Designing an antibody Fv against an Agarivorans UPF0033 protein

The target is a UPF0033 domain-containing protein from Agarivorans: MLCLDLQKHNCPYPLLESKLWLKQAKVGDQIQLLLGDSGSRSDIPKYFRRLGHGVSIEQGARGFCVTITVHPLKD

The starting Fv, with heavy chain (HC) and light chain (LC) each numbered sequentially, is: VH: QVQLVQSGAEVKKPGASVKVSCKAFGYTSTDVFIHWVRQAPGQGLEWVGWILPFDGEARYAQKFQGRVTMTRDTSISTAYMELSRLRSDDTAVYYCAREDFSYFGRMDSWGQGTMVTVSS VL: DIQMTQSPSSVSASVGDRVTIACQASQYVDNDVNWYQQRPGKAPQLLIYAASNLYSGVPSRFSGSGSGTDFTLTINSLQPEDFATYYCQQDYGVGWTFGGGTKLEIK

A model of the two together, with the target as the first chain:
């Protein structure tokens, strides 16, 4: 599972990186994103849920971590 | 500063189809969703679906699945909603609304609405 | 589908009153709830986004609170221009869902 530390990057860069990853991803693939800026923390979960993908958010020792799981495009 | 301008009012008979357009002015972005929301006279707001103009992907509320098709023409910054097999209870104002993920901050942009009347 | 249950469906109030409108989601939606004001014949206008953030240009007498499943819009010291219909809306899931609306009428 790929993990990207984007804590020092501001919107829109973290969203752009996650979209580039999604273009190459297969159903069931996962990525973890460490996010810093408030815009990315709000928009990235919402964007991927809008597309129907799995999204989980954890706050822990590494900070604000979003895990995205690629789902089939049917809902 | 994005303005959404919709096509004019339509009067249709039951069983016909209607196609409403929503043209965007003053901003271009690939990270937007165009939502369609309707409101029957005296009633509340009802989400119909969205289209992602970048690649044409769309999702529809289950109530409309099979009767609605959303498309776009990126060369003229225009989204379309087509509703088929119209019924009298499809009479409503149809709005387009823009959900933008490309700008820092929040933007609220709705079209002026398109009245669609389905009369028997 | 995420259902949004809004109450009350209507309220009569006077200028200067404080009004509270409630909205409950059928499942967890984090803070992804927006509030809209709609005047007759007009498109909805955003008041509150992400449960508690005041949209640009909206008077500070409007406030929102809540997270998870229970949300509240409060209007302090009603003004004549506040008599309109209000909607909550979730933007958490694949699609949007609106509450049934609250018509705020002059007493």
């Amino acid at each position: 599972m790929l993990c990207l530390d984007l804590q020092k990057h501001n919107c829109p860069y973290p969203l752009l990186e996650s979209k580039l990853w999604l273009k190459q991803a297969k159903v069931g693939d996962q990525i973890q994103l460490l996010l810093g800026d408030s815009g990315s923390r709000s928009d990235i979960p919402k964007y991927f849920r809008r597309l129907g993908h799995g999204v989980s958010i954890e706050q822990g020792a590494r900070g604000f971590c979003v895990t995205i799981t690629v789902h089939p495009l049917k809902d | 500063q994005v303005q959404l301008v919709q096509s004019g009012a339509e009067v249709k008979k039951p069983g016909a189809s209607v196609k409403v357009s929503c043209k965007a002015f003053g901003y271009t972005s690939t990270d937007v969703f165009i939502h369609w929301v309707r409101q029957a006279p005296g009633q509340g707001l009802e989400w119909v679906g969205w289209i992602l103009p970048f690649d044409g992907e769309a999702r529809y509320a289950q109530k409309f699945q099979g009767r609605v098709t959303m498309t776009r023409d990126t060369s003229i910054s225009t989204a379309y909603m087509e509703l088929s097999r119209l019924r009298s209870d499809d009479t409503a104002v149809y709005y387009c609304a823009r959900e933008d993920f490309s700008y820092f901050g929040r933007m609220d942009s709705w079209g002026q609405g398109t009245m669609v009347t389905v009369s028997s | 589908d995420i259902q949004m249950t809004q109450s009350p469906s209507s309220v009569s109030a006077s200028v200067g009153d404080r009004v509270t409108i409630a909205c409950q989601a059928s499942q967890y939606v984090d803070n992804d709830v927006n509030w809209y004001q709609q005047r007759p014949g007009k498109a909805p206008q955003l008041l509150i986004y992400a449960a508690s953030n005041l949209y640009s240009g909206v008077p500070s007498r409007f406030s929102g609170s809540g997270s998870g499943t229970d949300f509240t819009l409060t209007i302090n010291s009603l003004q004549p221009e506040d008599f309109a219909t209000y909607y909550c809306q979730q933007d958490y899931g694949v699609g949007w869902t609106f509450g049934g609306g609250t018509k705020l009428e002059i007493k």

Every binding outcome here comes from scoring the interface of a predicted structure, so structures and outcomes alike are computed, not measured.

The first mutant has phenylalanine in place of HC Asp31 and serine in place of HC Phe33, both in CDR-H1, plus proline in place of HC Ser102 in CDR-H3. Predicted affinity falls sharply. HC Asp31 forms a salt bridge with target Lys19, and HC Phe33 lies against target Tyr47, Arg50 and Leu51. The mutant cannot be placed reliably, plausibly because it gives up both the charge and the ring. The starting design remains the parent sequence.

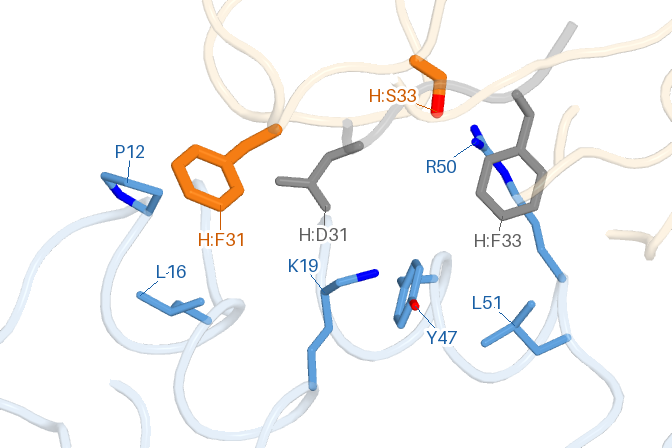
Phenylalanine at HC 31 and serine at HC 33, with old side chains gray, new ones orange, and target residues including Lys19, Tyr47 and Arg50 blue. These views use one predicted model apiece and draw its polar contacts as dashes; a bond that most other predictions lack is treated as absent in the text.

With glycine in place of HC Ser102 alone, computed binding goes up. The serine has no lasting contact, whereas the glycine backbone hydrogen bonds to target Asp43, perhaps because a more flexible loop can approach it. The Fv shifts, bringing HC Leu52 against target Lys19 and HC Phe54 against target Leu16, while HC Asp31 trades its salt bridge for contact with target Pro12. This becomes the parent sequence.

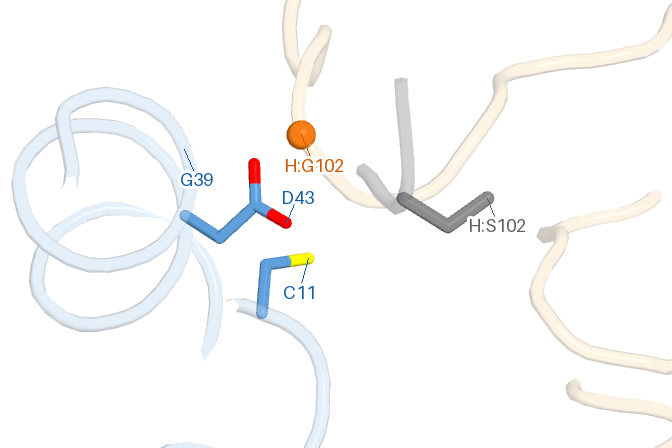
Glycine at HC 102 with target Cys11, Gly39 and Asp43, the old binder overlaid on the new pose.

Next come tyrosine in place of HC Phe33, proline in place of HC Tyr103 in CDR-H3, and tyrosine in place of LC Asp32 in CDR-L1. This mutant is far inferior by the score. In the parent sequence these positions respectively touch target Tyr47, make a backbone hydrogen bond to target Asp43, and pair with target Lys46. No dependable complex emerges, and the loss cannot be pinned on one edit.

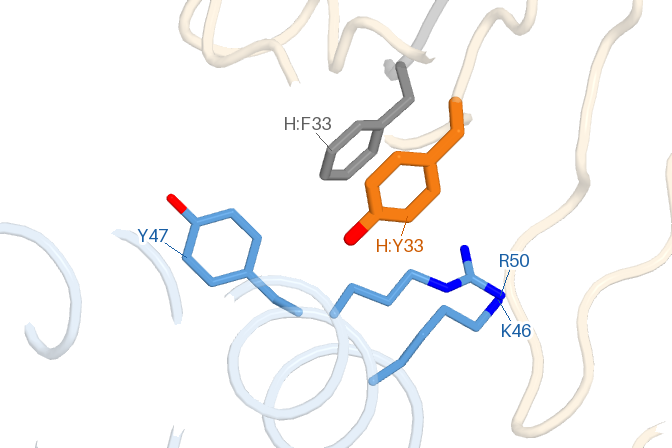
Tyrosine at HC 33 with target Lys46, Tyr47 and Arg50.

Combining arginine in place of HC Trp50 in CDR-H2, tyrosine in place of LC Asp32, and serine in place of LC Tyr92 in CDR-L3 is predicted to weaken binding greatly. The rings that rest on target Leu51 and Arg49 disappear, along with the salt bridge to target Lys46. The new pose is uncertain, but extra positive charge probably suits this basic helix poorly.

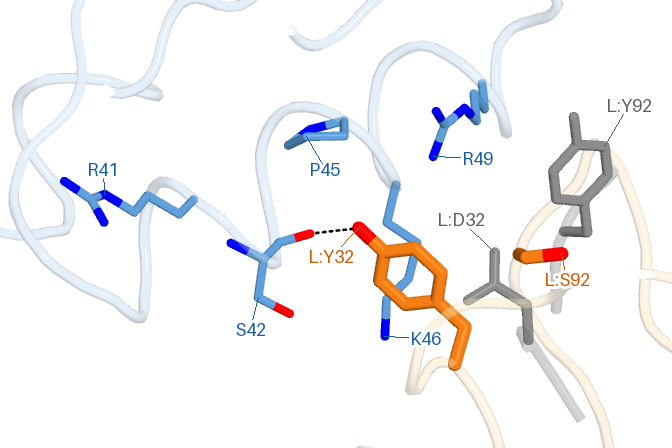
Tyrosine at LC 32 and serine at LC 92 with target Ser42, Lys46 and Arg49.

Another mutant carries proline in place of HC Tyr103, tyrosine in place of HC Phe104, and isoleucine in place of LC Trp96 in CDR-L3. Predicted affinity is much lower. HC Phe104 nestles among target Asp43, Lys46, Tyr47 and Arg50, and LC Trp96 leans on that same arginine. Altering both may disrupt the packing around it, though there is no trustworthy pose to check.

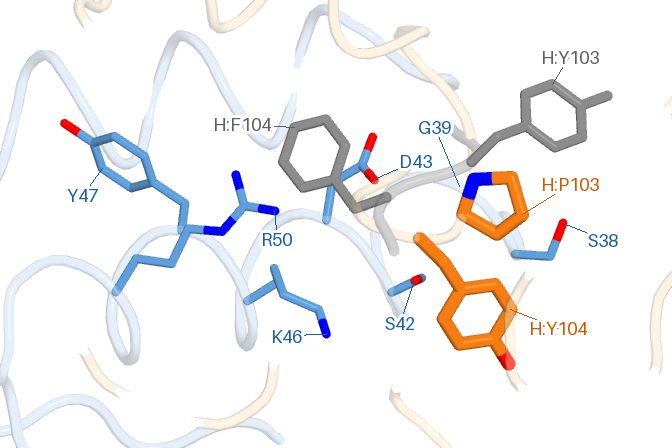
Proline at HC 103 and tyrosine at HC 104 with target Asp43, Lys46, Tyr47 and Arg50.

Now take proline in place of HC Tyr103, valine in place of HC Arg106 in CDR-H3, and tyrosine in place of LC Asp32. Predicted affinity rises. At HC 103, the backbone hydrogen bond to target Asp43 gives way to packing against target Pro12. LC Tyr32 has no charge to offer target Lys46, but lies along it and hydrogen bonds to the backbone of target Ser42. HC Arg106 only grazes that serine, and the valine makes no steady contact.

The Fv also moves, restoring the salt bridge between HC Asp31 and target Lys19. Removing an arginine near a basic surface may help, but no mutant isolates that edit. All three enter the parent sequence.

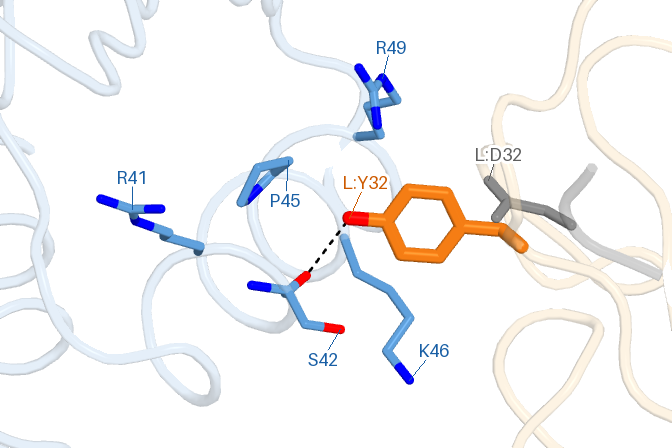
Tyrosine at LC 32 with target Ser42, Pro45, Lys46 and Arg49.

With tyrosine in place of HC Phe33 as the only edit, computed binding goes down steeply. The phenylalanine sits against target Tyr47, Arg50 and Leu51, and the tyrosine version finds no convincing placement. The only difference is a hydroxyl, so this particular arrangement of the loops may lack room or a partner for it.

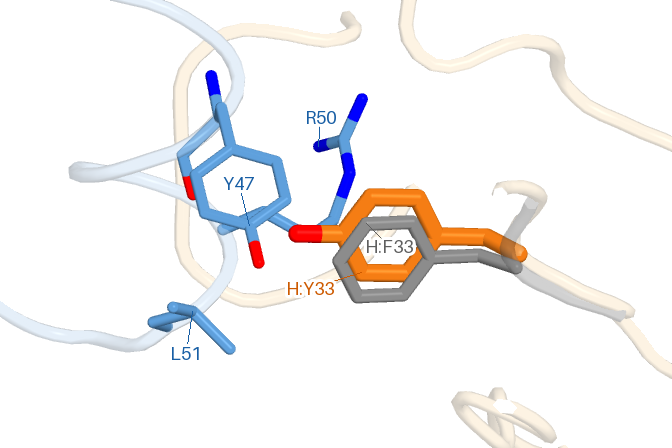
Tyrosine at HC 33, overlaid on the parent pose, with target Tyr47, Arg50 and Leu51.

The next mutant has asparagine in place of HC Asp31, tyrosine in place of HC Phe33, and isoleucine in place of LC Trp96. It is superior by the score and becomes the parent sequence. HC 31 exchanges its salt bridge to target Lys19 for contact with target Pro12. HC Tyr33 merely brushes target Lys46, Tyr47 and Arg50, and LC 96 touches that arginine lightly both before and after.

The Fv settles differently, with CDR-H2 more involved: HC Asp55 and HC Glu57 both pair with target Lys19, and HC Leu52 meets target Tyr47 as HC Phe101 leaves it. This rearrangement may explain why a tyrosine that is so costly alone is accommodated here, although the gain belongs to the three edits together.

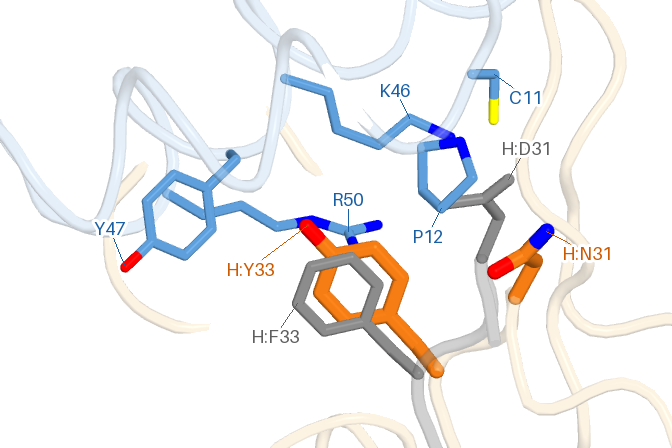
Asparagine at HC 31 and tyrosine at HC 33 with target Pro12, Tyr47 and Arg50, the old binder overlaid on the new pose.

Putting phenylalanine in place of HC Tyr33, lysine in place of HC Gly102, and arginine in place of HC Val106 is predicted to weaken binding severely. The glycine backbone hydrogen bonds to target Ser42 and Asp43, a close approach that a long side chain could obstruct. The added positive charges may also repel the basic helix, but the pose is too uncertain to tell.

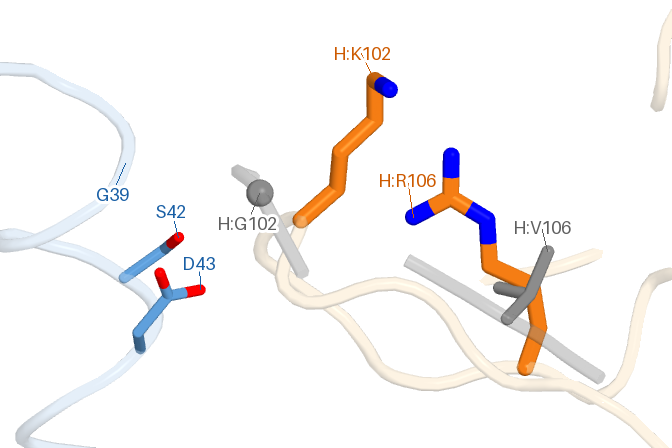
Lysine at HC 102 and arginine at HC 106, overlaid on the parent pose, with target Gly39, Ser42 and Asp43.

With tryptophan in place of HC Tyr33, histidine in place of HC Asp55, and glutamine in place of HC Glu99 in CDR-H3, predicted affinity is far lower. In a shifted pose, the tryptophan packs against target Tyr47, Arg50 and Leu51. However, HC 55 loses its salt bridge to target Lys19, and HC 99 goes from salt bridges with target Lys46 and Arg50 to a hydrogen bond with the arginine. The extra packing apparently cannot replace those charge pairs.

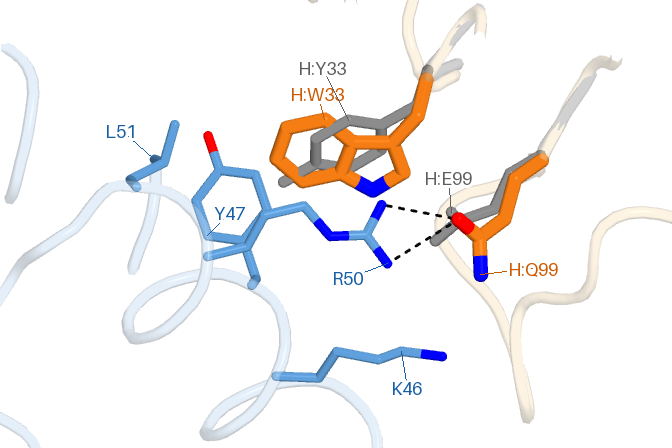
Tryptophan at HC 33 and glutamine at HC 99 with target Lys46, Tyr47, Arg50 and Leu51, the old binder overlaid on the new pose.

Next is alanine in place of HC Tyr33, by itself. Predicted affinity falls a long way, and no reliable pose is found. The tyrosine's faint contacts with the target do not explain so large a drop. Its ring may instead support the neighbouring binder loops.

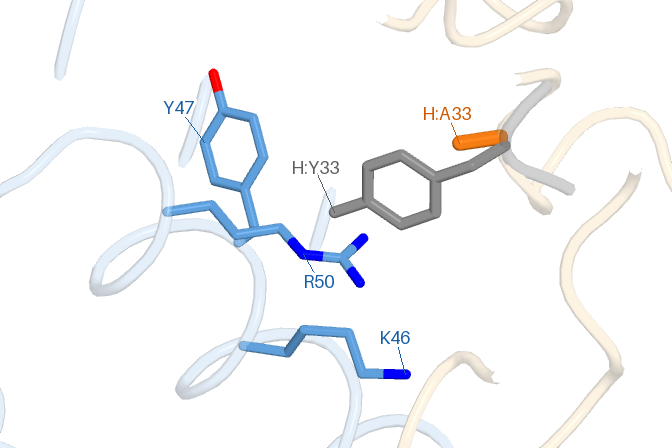
Alanine at HC 33, overlaid on the parent pose, with target Lys46, Tyr47 and Arg50.

A CDR-H2 mutant has glutamate in place of HC Trp50, aspartate in place of HC Leu52, and phenylalanine in place of HC Glu57. Computed binding goes down markedly. The new acids do find partners, HC Glu50 in target Arg50 and HC Asp52 in target Lys19, and HC Phe57 rests on target Leu51. But the tryptophan's broad face is gone, HC 52 and HC 57 leave target Tyr47, and HC 55 and HC 57 no longer pair with target Lys19. New salt bridges seem insufficient when they displace an existing mix of charge and packing.

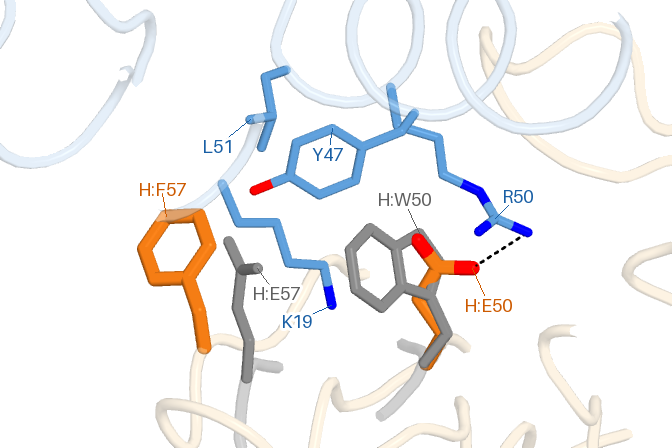
Glutamate at HC 50 and phenylalanine at HC 57 with target Lys19, Tyr47, Arg50 and Leu51.

The mutant with phenylalanine in place of HC Tyr33, aspartate in place of HC Glu99, and asparagine in place of LC Ile96 is greatly inferior by the score. The phenylalanine lies against target Tyr47 and Arg50, while the asparagine has no stable contact. The aspartate keeps target Arg50 but loses target Lys46, possibly because it is shorter than glutamate. As the Fv shifts, HC Asp55 also parts from target Lys19.

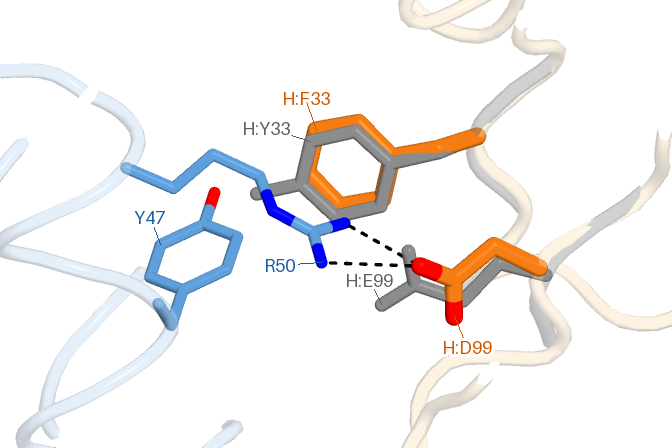
Phenylalanine at HC 33 and aspartate at HC 99 with target Tyr47 and Arg50, the old binder overlaid on the new pose.

Now consider phenylalanine in place of HC Tyr33, serine in place of HC Asp55, and tyrosine in place of HC Pro103. Predicted affinity is much lower. Serine cannot keep the salt bridge to target Lys19, and tyrosine replaces a rigid proline that sits against target Ser38. Either could matter, as could the missing hydroxyl at HC 33, but the complex is too poorly defined to say.

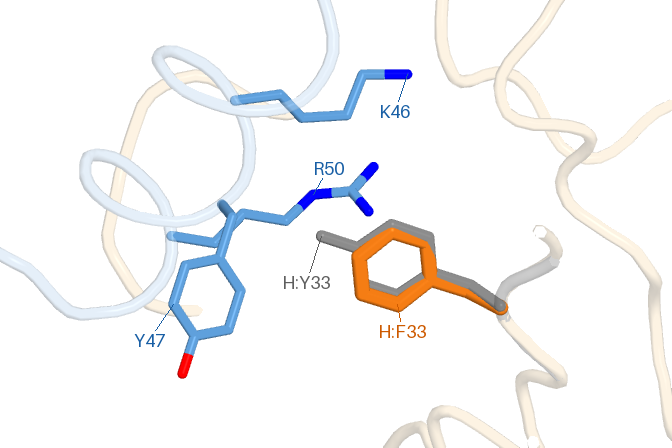
Phenylalanine at HC 33, overlaid on the parent pose, with target Lys46, Tyr47 and Arg50.

Leucine in place of HC Glu99, with no other edit, is predicted to weaken binding drastically. The glutamate bridges target Lys46 and Arg50, whereas leucine can neutralize neither, and the mutant has no well-defined pose. This is the clearest suggestion that the position needs its acid.

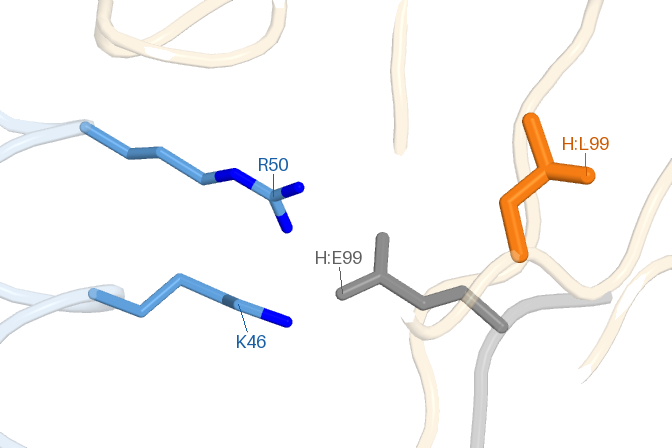
Leucine at HC 99, overlaid on the parent pose, with target Lys46 and Arg50.

With alanine in place of HC Ile34 in CDR-H1, aspartate in place of HC Glu99, and aspartate in place of LC Tyr32, predicted affinity falls sharply. The edits shorten the acid serving target Lys46 and Arg50 and remove the ring lying on target Arg49. HC Ile34 has no steady target contact, so any effect there is probably structural. Without a credible pose, these explanations remain tentative.

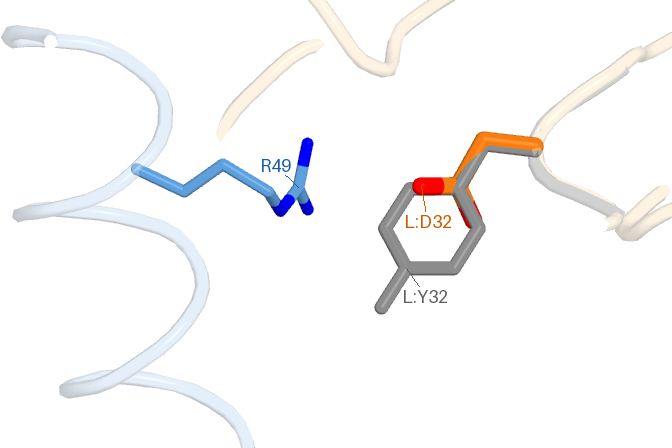
Aspartate at LC 32, overlaid on the parent pose, with target Arg49.

The best design overall is therefore the standing parent sequence, carrying HC Asn31, Tyr33, Gly102, Pro103 and Val106 with LC Tyr32 and Ile96. Its predicted affinity is far higher than that of the starting Fv, and its interface is modelled with confidence.

Its sequence is: VH: QVQLVQSGAEVKKPGASVKVSCKAFGYTSTNVYIHWVRQAPGQGLEWVGWILPFDGEARYAQKFQGRVTMTRDTSISTAYMELSRLRSDDTAVYYCAREDFGPFGVMDSWGQGTMVTVSS VL: DIQMTQSPSSVSASVGDRVTIACQASQYVDNYVNWYQQRPGKAPQLLIYAASNLYSGVPSRFSGSGSGTDFTLTINSLQPEDFATYYCQQDYGVGITFGGGTKLEIK

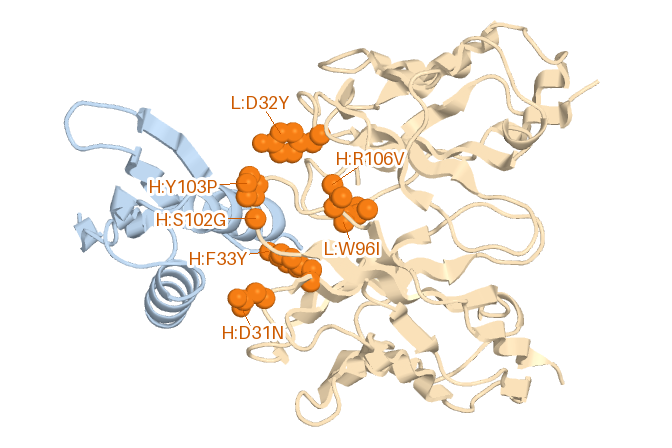
The whole final complex, with the target pale blue, the binder pale orange, and side chains that differ from the start as orange spheres.

Against this target, the predictions favor well-placed acids facing its basic helical residues: glutamate at HC 99 for target Lys46 and Arg50, aspartate at LC 91 for the same arginine, and HC Asp55 and HC Glu57 for target Lys19. Around those they favor aromatic and nonpolar packing, with HC Trp50 on target Arg50 and Leu51, HC Leu52 on target Tyr47, HC Phe54 and HC Phe101 on target Leu15, and LC Tyr32 on target Arg49. In CDR-H3 they prefer glycine at HC 102, whose backbone reaches target Ser42 and Asp43. Proline at HC 103 and tyrosine at HC 33 and LC 32 are favored only in certain combinations.

The predictions argue against making HC 99 nonpolar or cutting HC 33 down to alanine. Less directly, since the evidence comes from combined edits, they also discourage shortening HC Glu99, adding positive charge near the target's basic helix, and trading CDR-H2 packing for new salt bridges.